Mutating a minibinder against the flagellar assembly factor FliW

The binder covered an exposed strand of clostridial FliW, together with the loops and short helices around it. This surface offered backbone groups for strand pairing, a nonpolar patch and several charged side chains. All the complexes described here were modeled, and the binding outcomes were predicted from them rather than measured.

Target sequence: MTVDTNFEDLKTDEEKVITFINGIMGLEQYKKYLLLNHPGSDTVKWLQALNEPGIALPVADPSHFYPDYAPKISREELLKLDITSPQEAIVLCVLTISKEAKNITMNLKAPIVINPAQRLADQFIAENPEYDIRQPINITKNSDDGRCKSC

Starting binder, 92 residues: GKSSYKEENLVEIQIGNFVILGNFHYGDKSPEATWNRFKDTLAKALSSLGISIEREEKISDKELHLYTSSGYTIIAYLDEDGKDIESVEVIQ

This is the structural model for those sequences.
Amino acid sequence: MTVDTNFEDLKTDEEKVITFINGIMGLEQYKKYLLLNHPGSDTVKWLQALNEPGIALPVADPSHFYPDYAPKISREELLKLDITSPQEAIVLCVLTISKEAKNITMNLKAPIVINPAQRLADQFIAENPEYDIRQPINITKNSDDGRCKSC
Amino acid sequence: GKSSYKEENLVEIQIGNFVILGNFHYGDKSPEATWNRFKDTLAKALSSLGISIEREEKISDKELHLYTSSGYTIIAYLDEDGKDIESVEVIQ
């Protein structure tokens, strides 16, 4: 939003369009997305629905916050992504960012898995009972120790 | 690198009707610490399937065999530095 980027130019590159088989929960009518870098963040990316400027989700690699993250996903459902090699899969989780509460949560329960080679994706329900839809996380910019007390 | 998402090896562990996806990147931990975290994570993931780890066999500092109650054997390897899980194989 603050970056003066021509959104239409980003949507014309069909080689970068990711197609969701079933779609993101609550947004199932939108099947095509672009995965965009977030200015000023190496951690957060935007999953931008194609031709829908108002539909974009902040996402991040959950292993950055939870190195032990290991979602258990139905084999039958995962096969629809045509993943032939584990190195080809990308796992992202949706963030919920509240400006007033300074709360950022990550949906560990419903990971998005992307096959970048085939440009296919979907959102799955992980069968791990310990994973939460609203897992609190701490995103501190340019800091490993979180020393920003005056921010 | 050329892709900021794919800097780490993603491990796929196929158990029956489920796939467990994780990178198991723990940093500069000892092999023992890495094995303990891997086993704990895997045990939790398997428990909801009614599967327990019944026996383990440490072949070396970098190779571990886990024998499960369901007849699956999980064979895991550490990377050269002993920091992270490099690969996992499942045998039934």

At the start, the binder's second strand and the loop before it paired with FliW, with binder N17, V19 and L21 forming backbone hydrogen bonds to target R75, I73 and P71, respectively. On one side, the binder's first strand reached target A89 and V91. On the other, its first helix met target D68, K72 and P129. Each design was made from the incumbent, the best binder so far, and compared with it.

1. Y72F scored below the incumbent and was dropped. Binder Y72, in the fifth strand, had no consistent contact with FliW, and the mutant could not be placed on the target reliably. The contacts did not explain why removing this hydroxyl mattered.

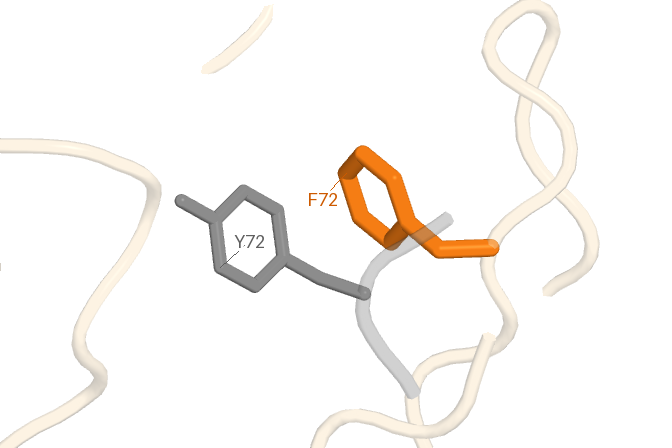
Y72F is shown with the old side chain in gray and the new in orange, while target residues, blue in the close-ups, are too distant to appear here. Each close-up shows one of several predicted models, with close polar atoms joined by dashes; only those that persist from model to model count as bonds in the text.

2. S48D was predicted to boost binding and became the incumbent. In the first helix, serine had hydrogen-bonded to target K72 and rested against P129. Aspartate kept the proline contact and formed a salt bridge with the lysine, which probably outweighed the cost of approaching the negatively charged target E130. Elsewhere, binder E12 gained a salt bridge with target R75.

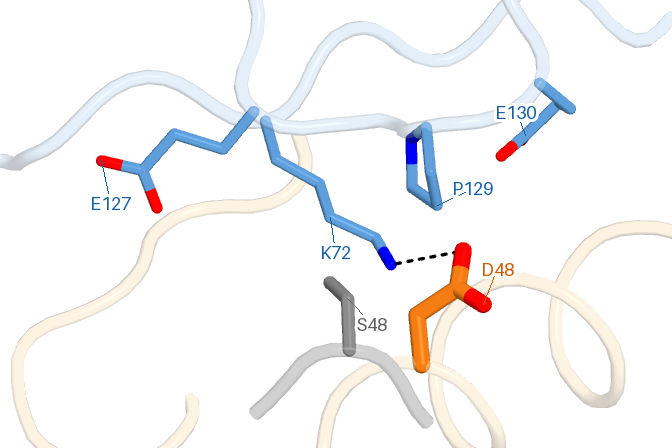
S48D is shown with target K72, E127, P129 and E130.

3. With L21I, predicted affinity fell sharply, so leucine stayed. This second-strand residue had bonded to the backbone of target P71 while its side chain lay against L78 and P86. The isoleucine variant had no dependable binding orientation. Isoleucine is similarly nonpolar but branches closer to the backbone, which suggested that shape mattered here.

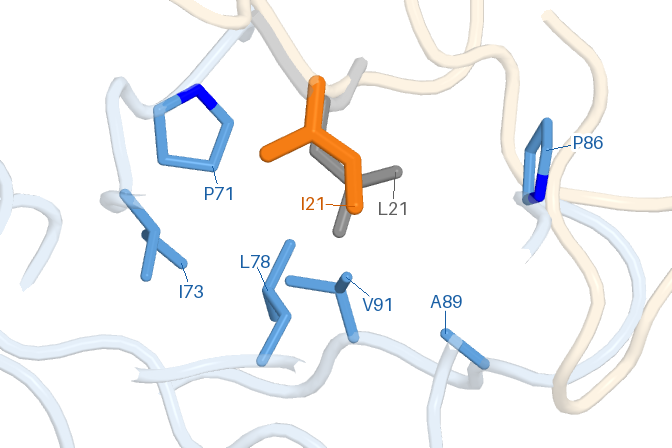
The L21I variant is laid onto the earlier design's pose, beside target P71, I73, L78, P86, A89 and V91.

4. E12M outperformed the incumbent in silico by a wide margin and was carried forward. Glutamate, in the first strand, had formed a salt bridge with target R75 and touched P86. Methionine gave up the bridge and settled along target I83, T84, S85 and P86. Fitting a flexible, nonpolar chain against this stretch was apparently worth more than the charge pair.

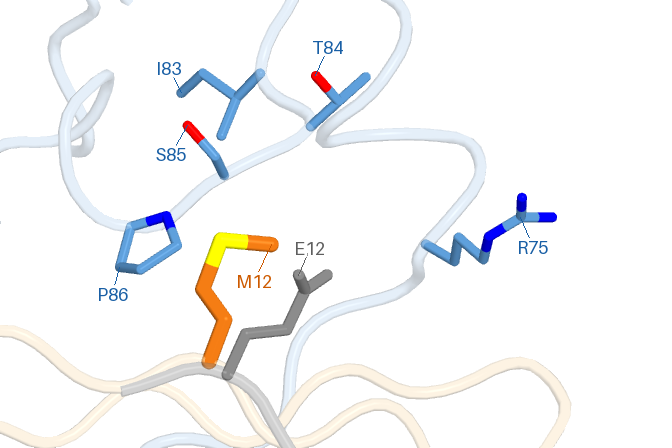
E12M is shown with target R75 and I83 through P86.

5. D48A was predicted to diminish binding, and aspartate was retained. Alanine only grazed target K72 and P129, losing both the salt bridge and the close fit. Relief from the like charge of target E130 seemed too little to compensate. Of the three residues seen at binder position 48, the predictions favored the one able to pair its charge with the lysine.

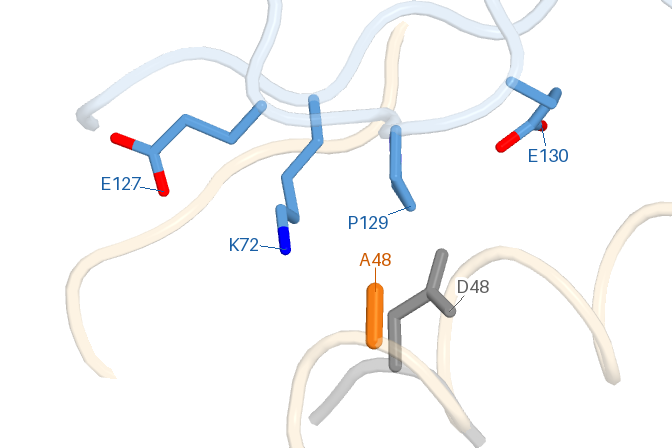
D48A is shown with target K72, E127, P129 and E130.

6. V19K scored far below the incumbent and was discarded. Like valine, lysine kept the second strand's backbone bond to target I73 and lay against R75 and L78. Binder M12 lost touch with target T84, but the contacts changed too little to explain so large a drop. One plausible cause was the positive charge, placed beside an arginine and a nonpolar leucine of the target.

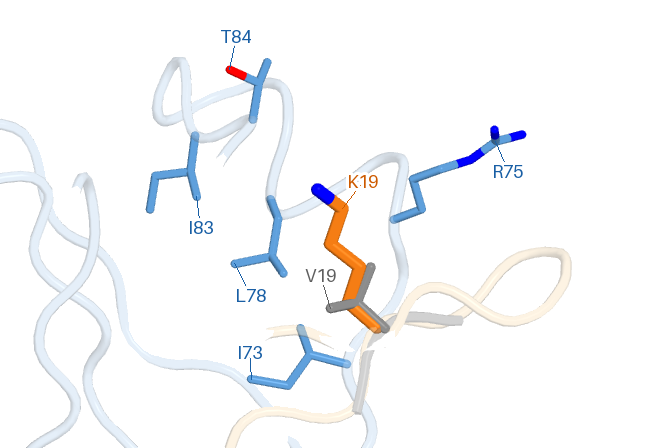
V19K is shown with target I73, R75, L78, I83 and T84.

7. E7V left predicted affinity about the same and was not adopted. The binder's loop glutamate had sat near the like charge of target D61, whereas valine leaned on target I90. Trading a possible repulsion for a nonpolar contact brought no clear benefit, perhaps because a loop can adjust to either residue.

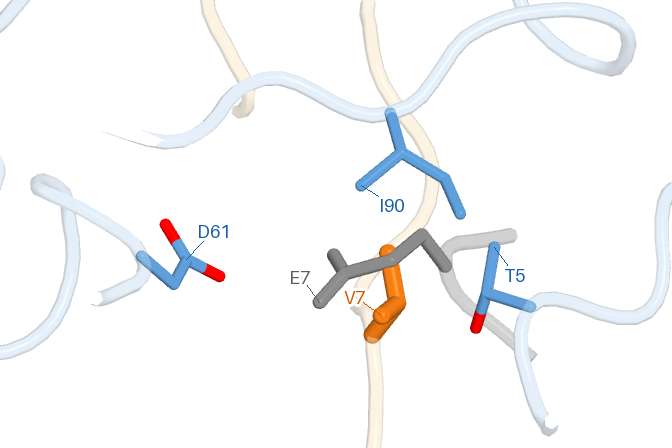
E7V is shown with target T5, D61 and I90.

8. G22A scored level with the incumbent, which stayed in place. Glycine in the second strand had only brushed target Y69 and A70. The added methyl group made firmer contact with A70, but binder F24 lost its own contact with that residue, so the two changes may have canceled.

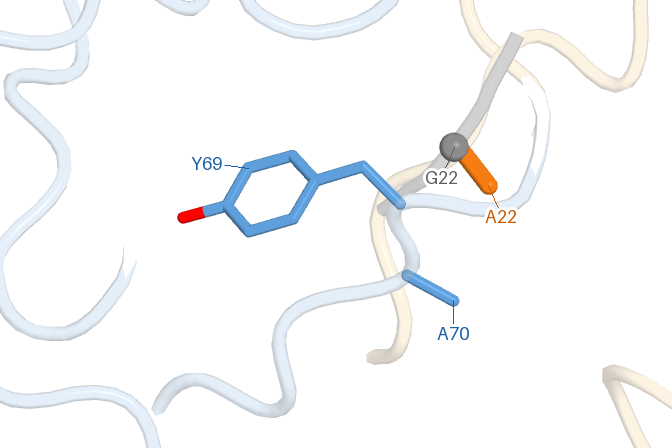
G22A is shown with target Y69 and A70.

9. Y26V underperformed in silico and was set aside. The tyrosine, in a binder loop, had rested on target P67 and D68, while valine made no lasting contact with FliW. The smaller side chain probably could not span the distance that the aromatic ring had covered.

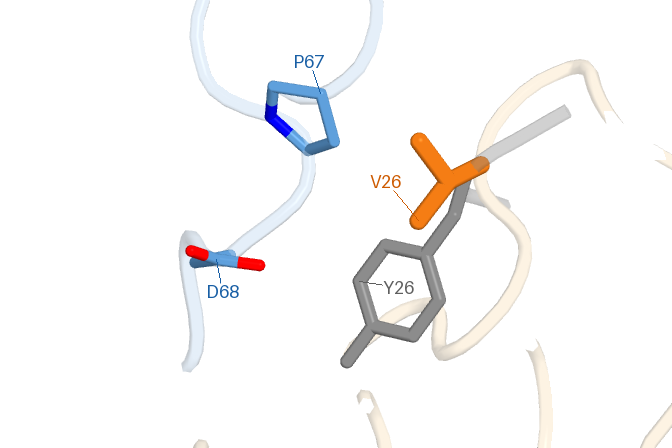
Y26V is shown with target P67 and D68.

10. V11I/F18H was superior by the score, and both mutations were carried forward. Position 11, in the first strand, only skimmed target P86 with either side chain. In the second strand, phenylalanine had lain against target E127, and histidine now hydrogen-bonded to it. Binder N17 also gained contact with target E76, including a hydrogen bond to its backbone. A polar ring was a chemically sensible partner for glutamate, but neither mutation was tested alone, so neither could take the credit.

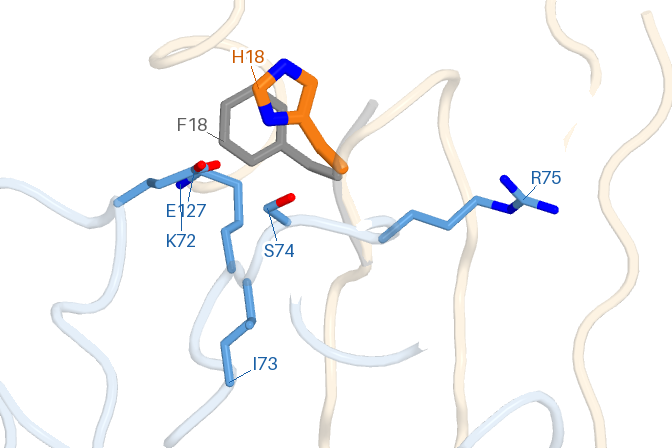
F18H is shown with target K72, I73, S74, R75 and E127.

11. Y5Q made little difference to predicted binding, and tyrosine remained. In the incumbent this loop residue touched target I90, whereas glutamine found no stable partner on FliW. That ring contact therefore appeared to contribute little.

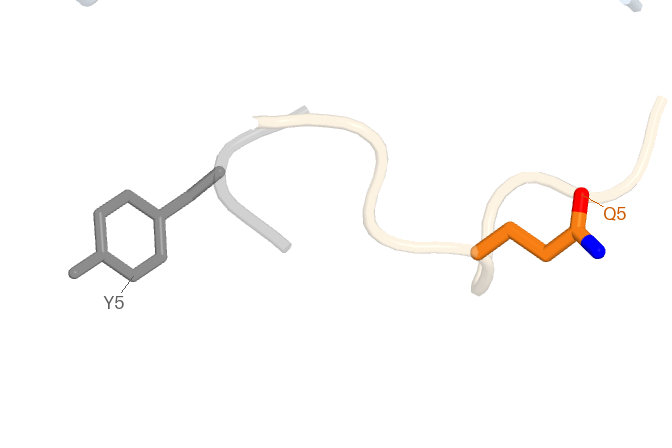
Y5Q is shown with the old binder laid onto the new pose and no target residue near enough to draw.

12. L10Y roughly tied with the incumbent in silico and was not kept. Leucine in the first strand had contacted target A89 and V91. Tyrosine preserved those contacts and added hydrogen bonds to target D61 and S63, plus a backbone bond to A89. The binder also shifted, and its M12 left target T84 and S85 while gaining a backbone bond to P86. The gains may have been offset by lost contacts and the cost of stripping water from polar groups.

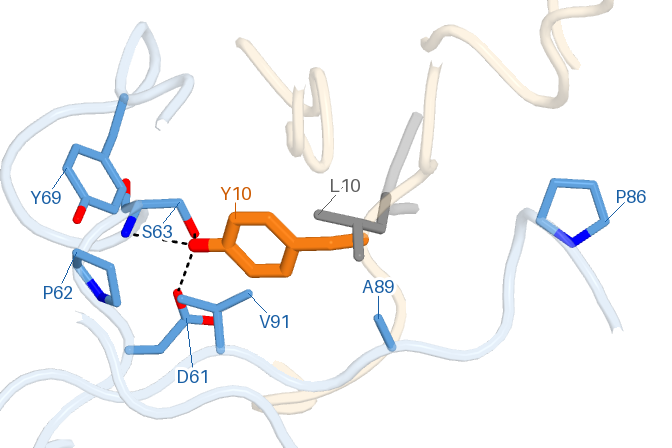
L10Y is shown with nearby target residues, including D61, S63, P86, A89 and V91.

13. Predicted affinity rose with A45N, which became the incumbent. Alanine in the first helix had hydrogen-bonded to target K72 through its backbone. Asparagine lay against that lysine and hydrogen-bonded to it, to target N128 and to the backbone of target A70. An amide can both donate and accept hydrogen bonds, which likely suited this polar site. Elsewhere, binder K44 gained a salt bridge with target E130, and binder L21 and F24 regained contact with target L78 and A70, respectively.

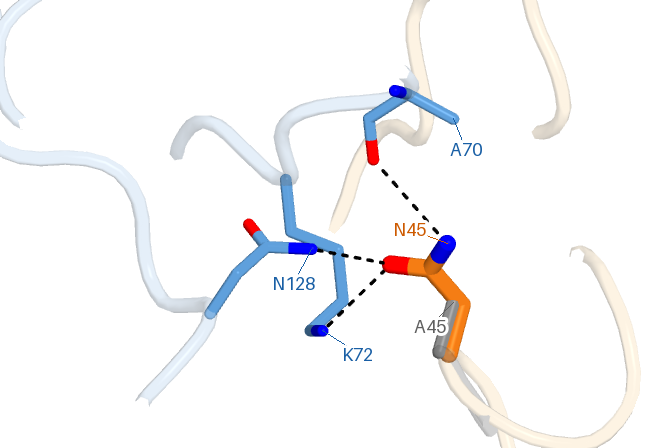
A45N is shown with target A70, K72 and N128.

14. L49R was inferior by the score and was rejected. Leucine in the first helix had pressed against target K72, but arginine held no steady contact with FliW. Binder N45 and D48 also stopped nestling against that lysine, and the bridge from binder K44 to target E130 disappeared. A positive charge near the lysine may have unsettled the whole cluster.

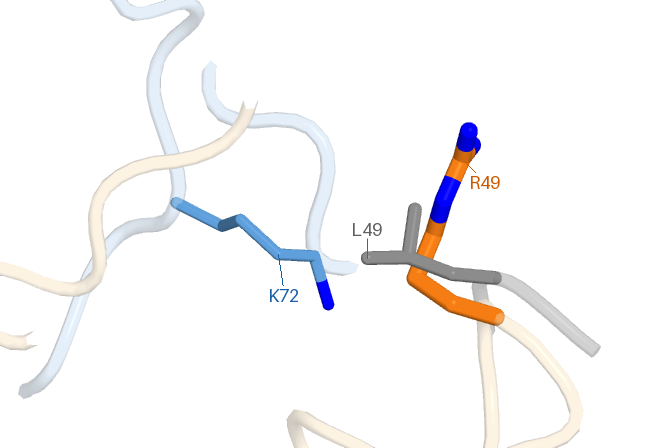
L49R is shown with target K72.

15. N17D was predicted to leave binding essentially unchanged, so asparagine stayed. Aspartate in this binder loop lost the contact with target E76 but preserved the backbone bond to R75. That bond, available to either residue, was probably the position's main contribution.

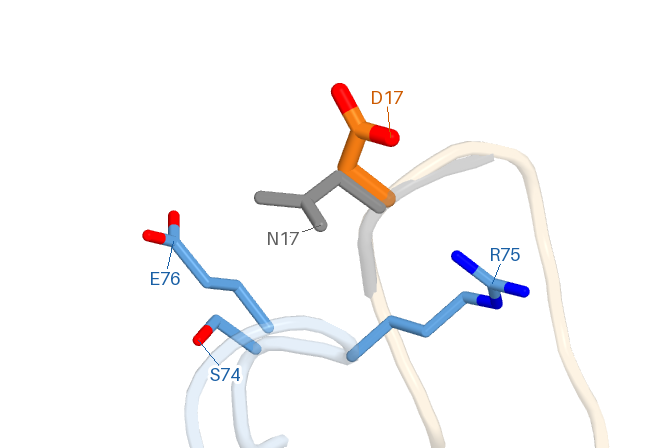
N17D is shown with target S74, R75 and E76.

16. V19M scored on a par with the incumbent and was not taken up. Methionine kept valine's backbone bond to target I73 and its contacts with R75 and L78. Binder M12 lost target T84, as it had with V19K. Because a long, uncharged chain was tolerated, charge seemed a likelier cause of the lysine penalty than either length or that lost contact.

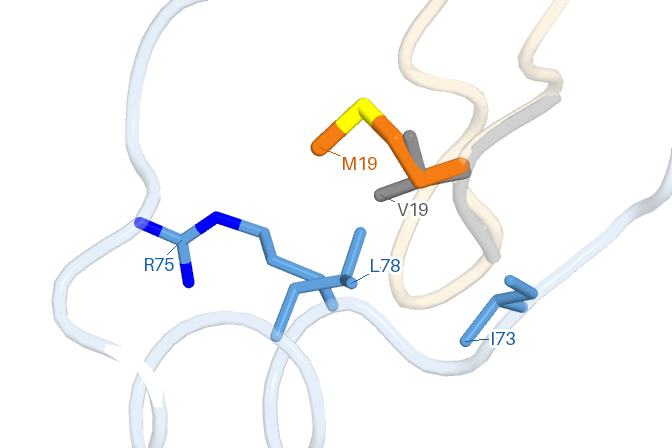
V19M is shown with target I73, R75 and L78.

The best design overall was design 13, which carried V11I/E12M/F18H/A45N/S48D. It scored far above the starting binder, and its interface was predicted with confidence.

Final sequence: GKSSYKEENLIMIQIGNHVILGNFHYGDKSPEATWNRFKDTLAKNLSDLGISIEREEKISDKELHLYTSSGYTIIAYLDEDGKDIESVEVIQ

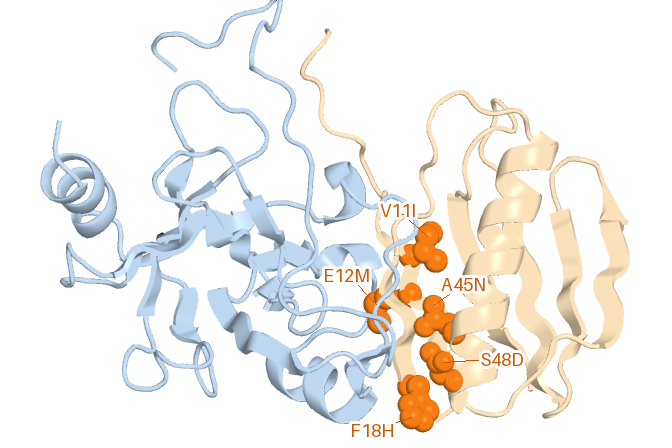
The whole final complex is shown with the target in pale blue, the binder in pale orange and the side chains that differ from the start as orange spheres.

Against this face of FliW, the predictions favored a binder that paired its backbone with target P71, I73 and R75 and supported that pairing with nonpolar side chains. These were leucine at binder position 21, valine or methionine at 19, and methionine at 12 along target I83 through P86. Tyrosine at binder position 26 supplied the reach to target P67 and D68.

Around target K72 and the loop from E127 to E130, the predictions favored matched polar groups: asparagine at binder position 45 and aspartate at 48, with leucine beside them at 49. Histidine at 18 was favored in combination with isoleucine at 11. The changes to avoid were positive charge at binder positions 19 and 49, isoleucine at 21, valine at 26, alanine at 48 and, for unexplained reasons, phenylalanine at 72. Extra contacts from binder positions 7, 10 and 22 brought no clear gain in predicted affinity.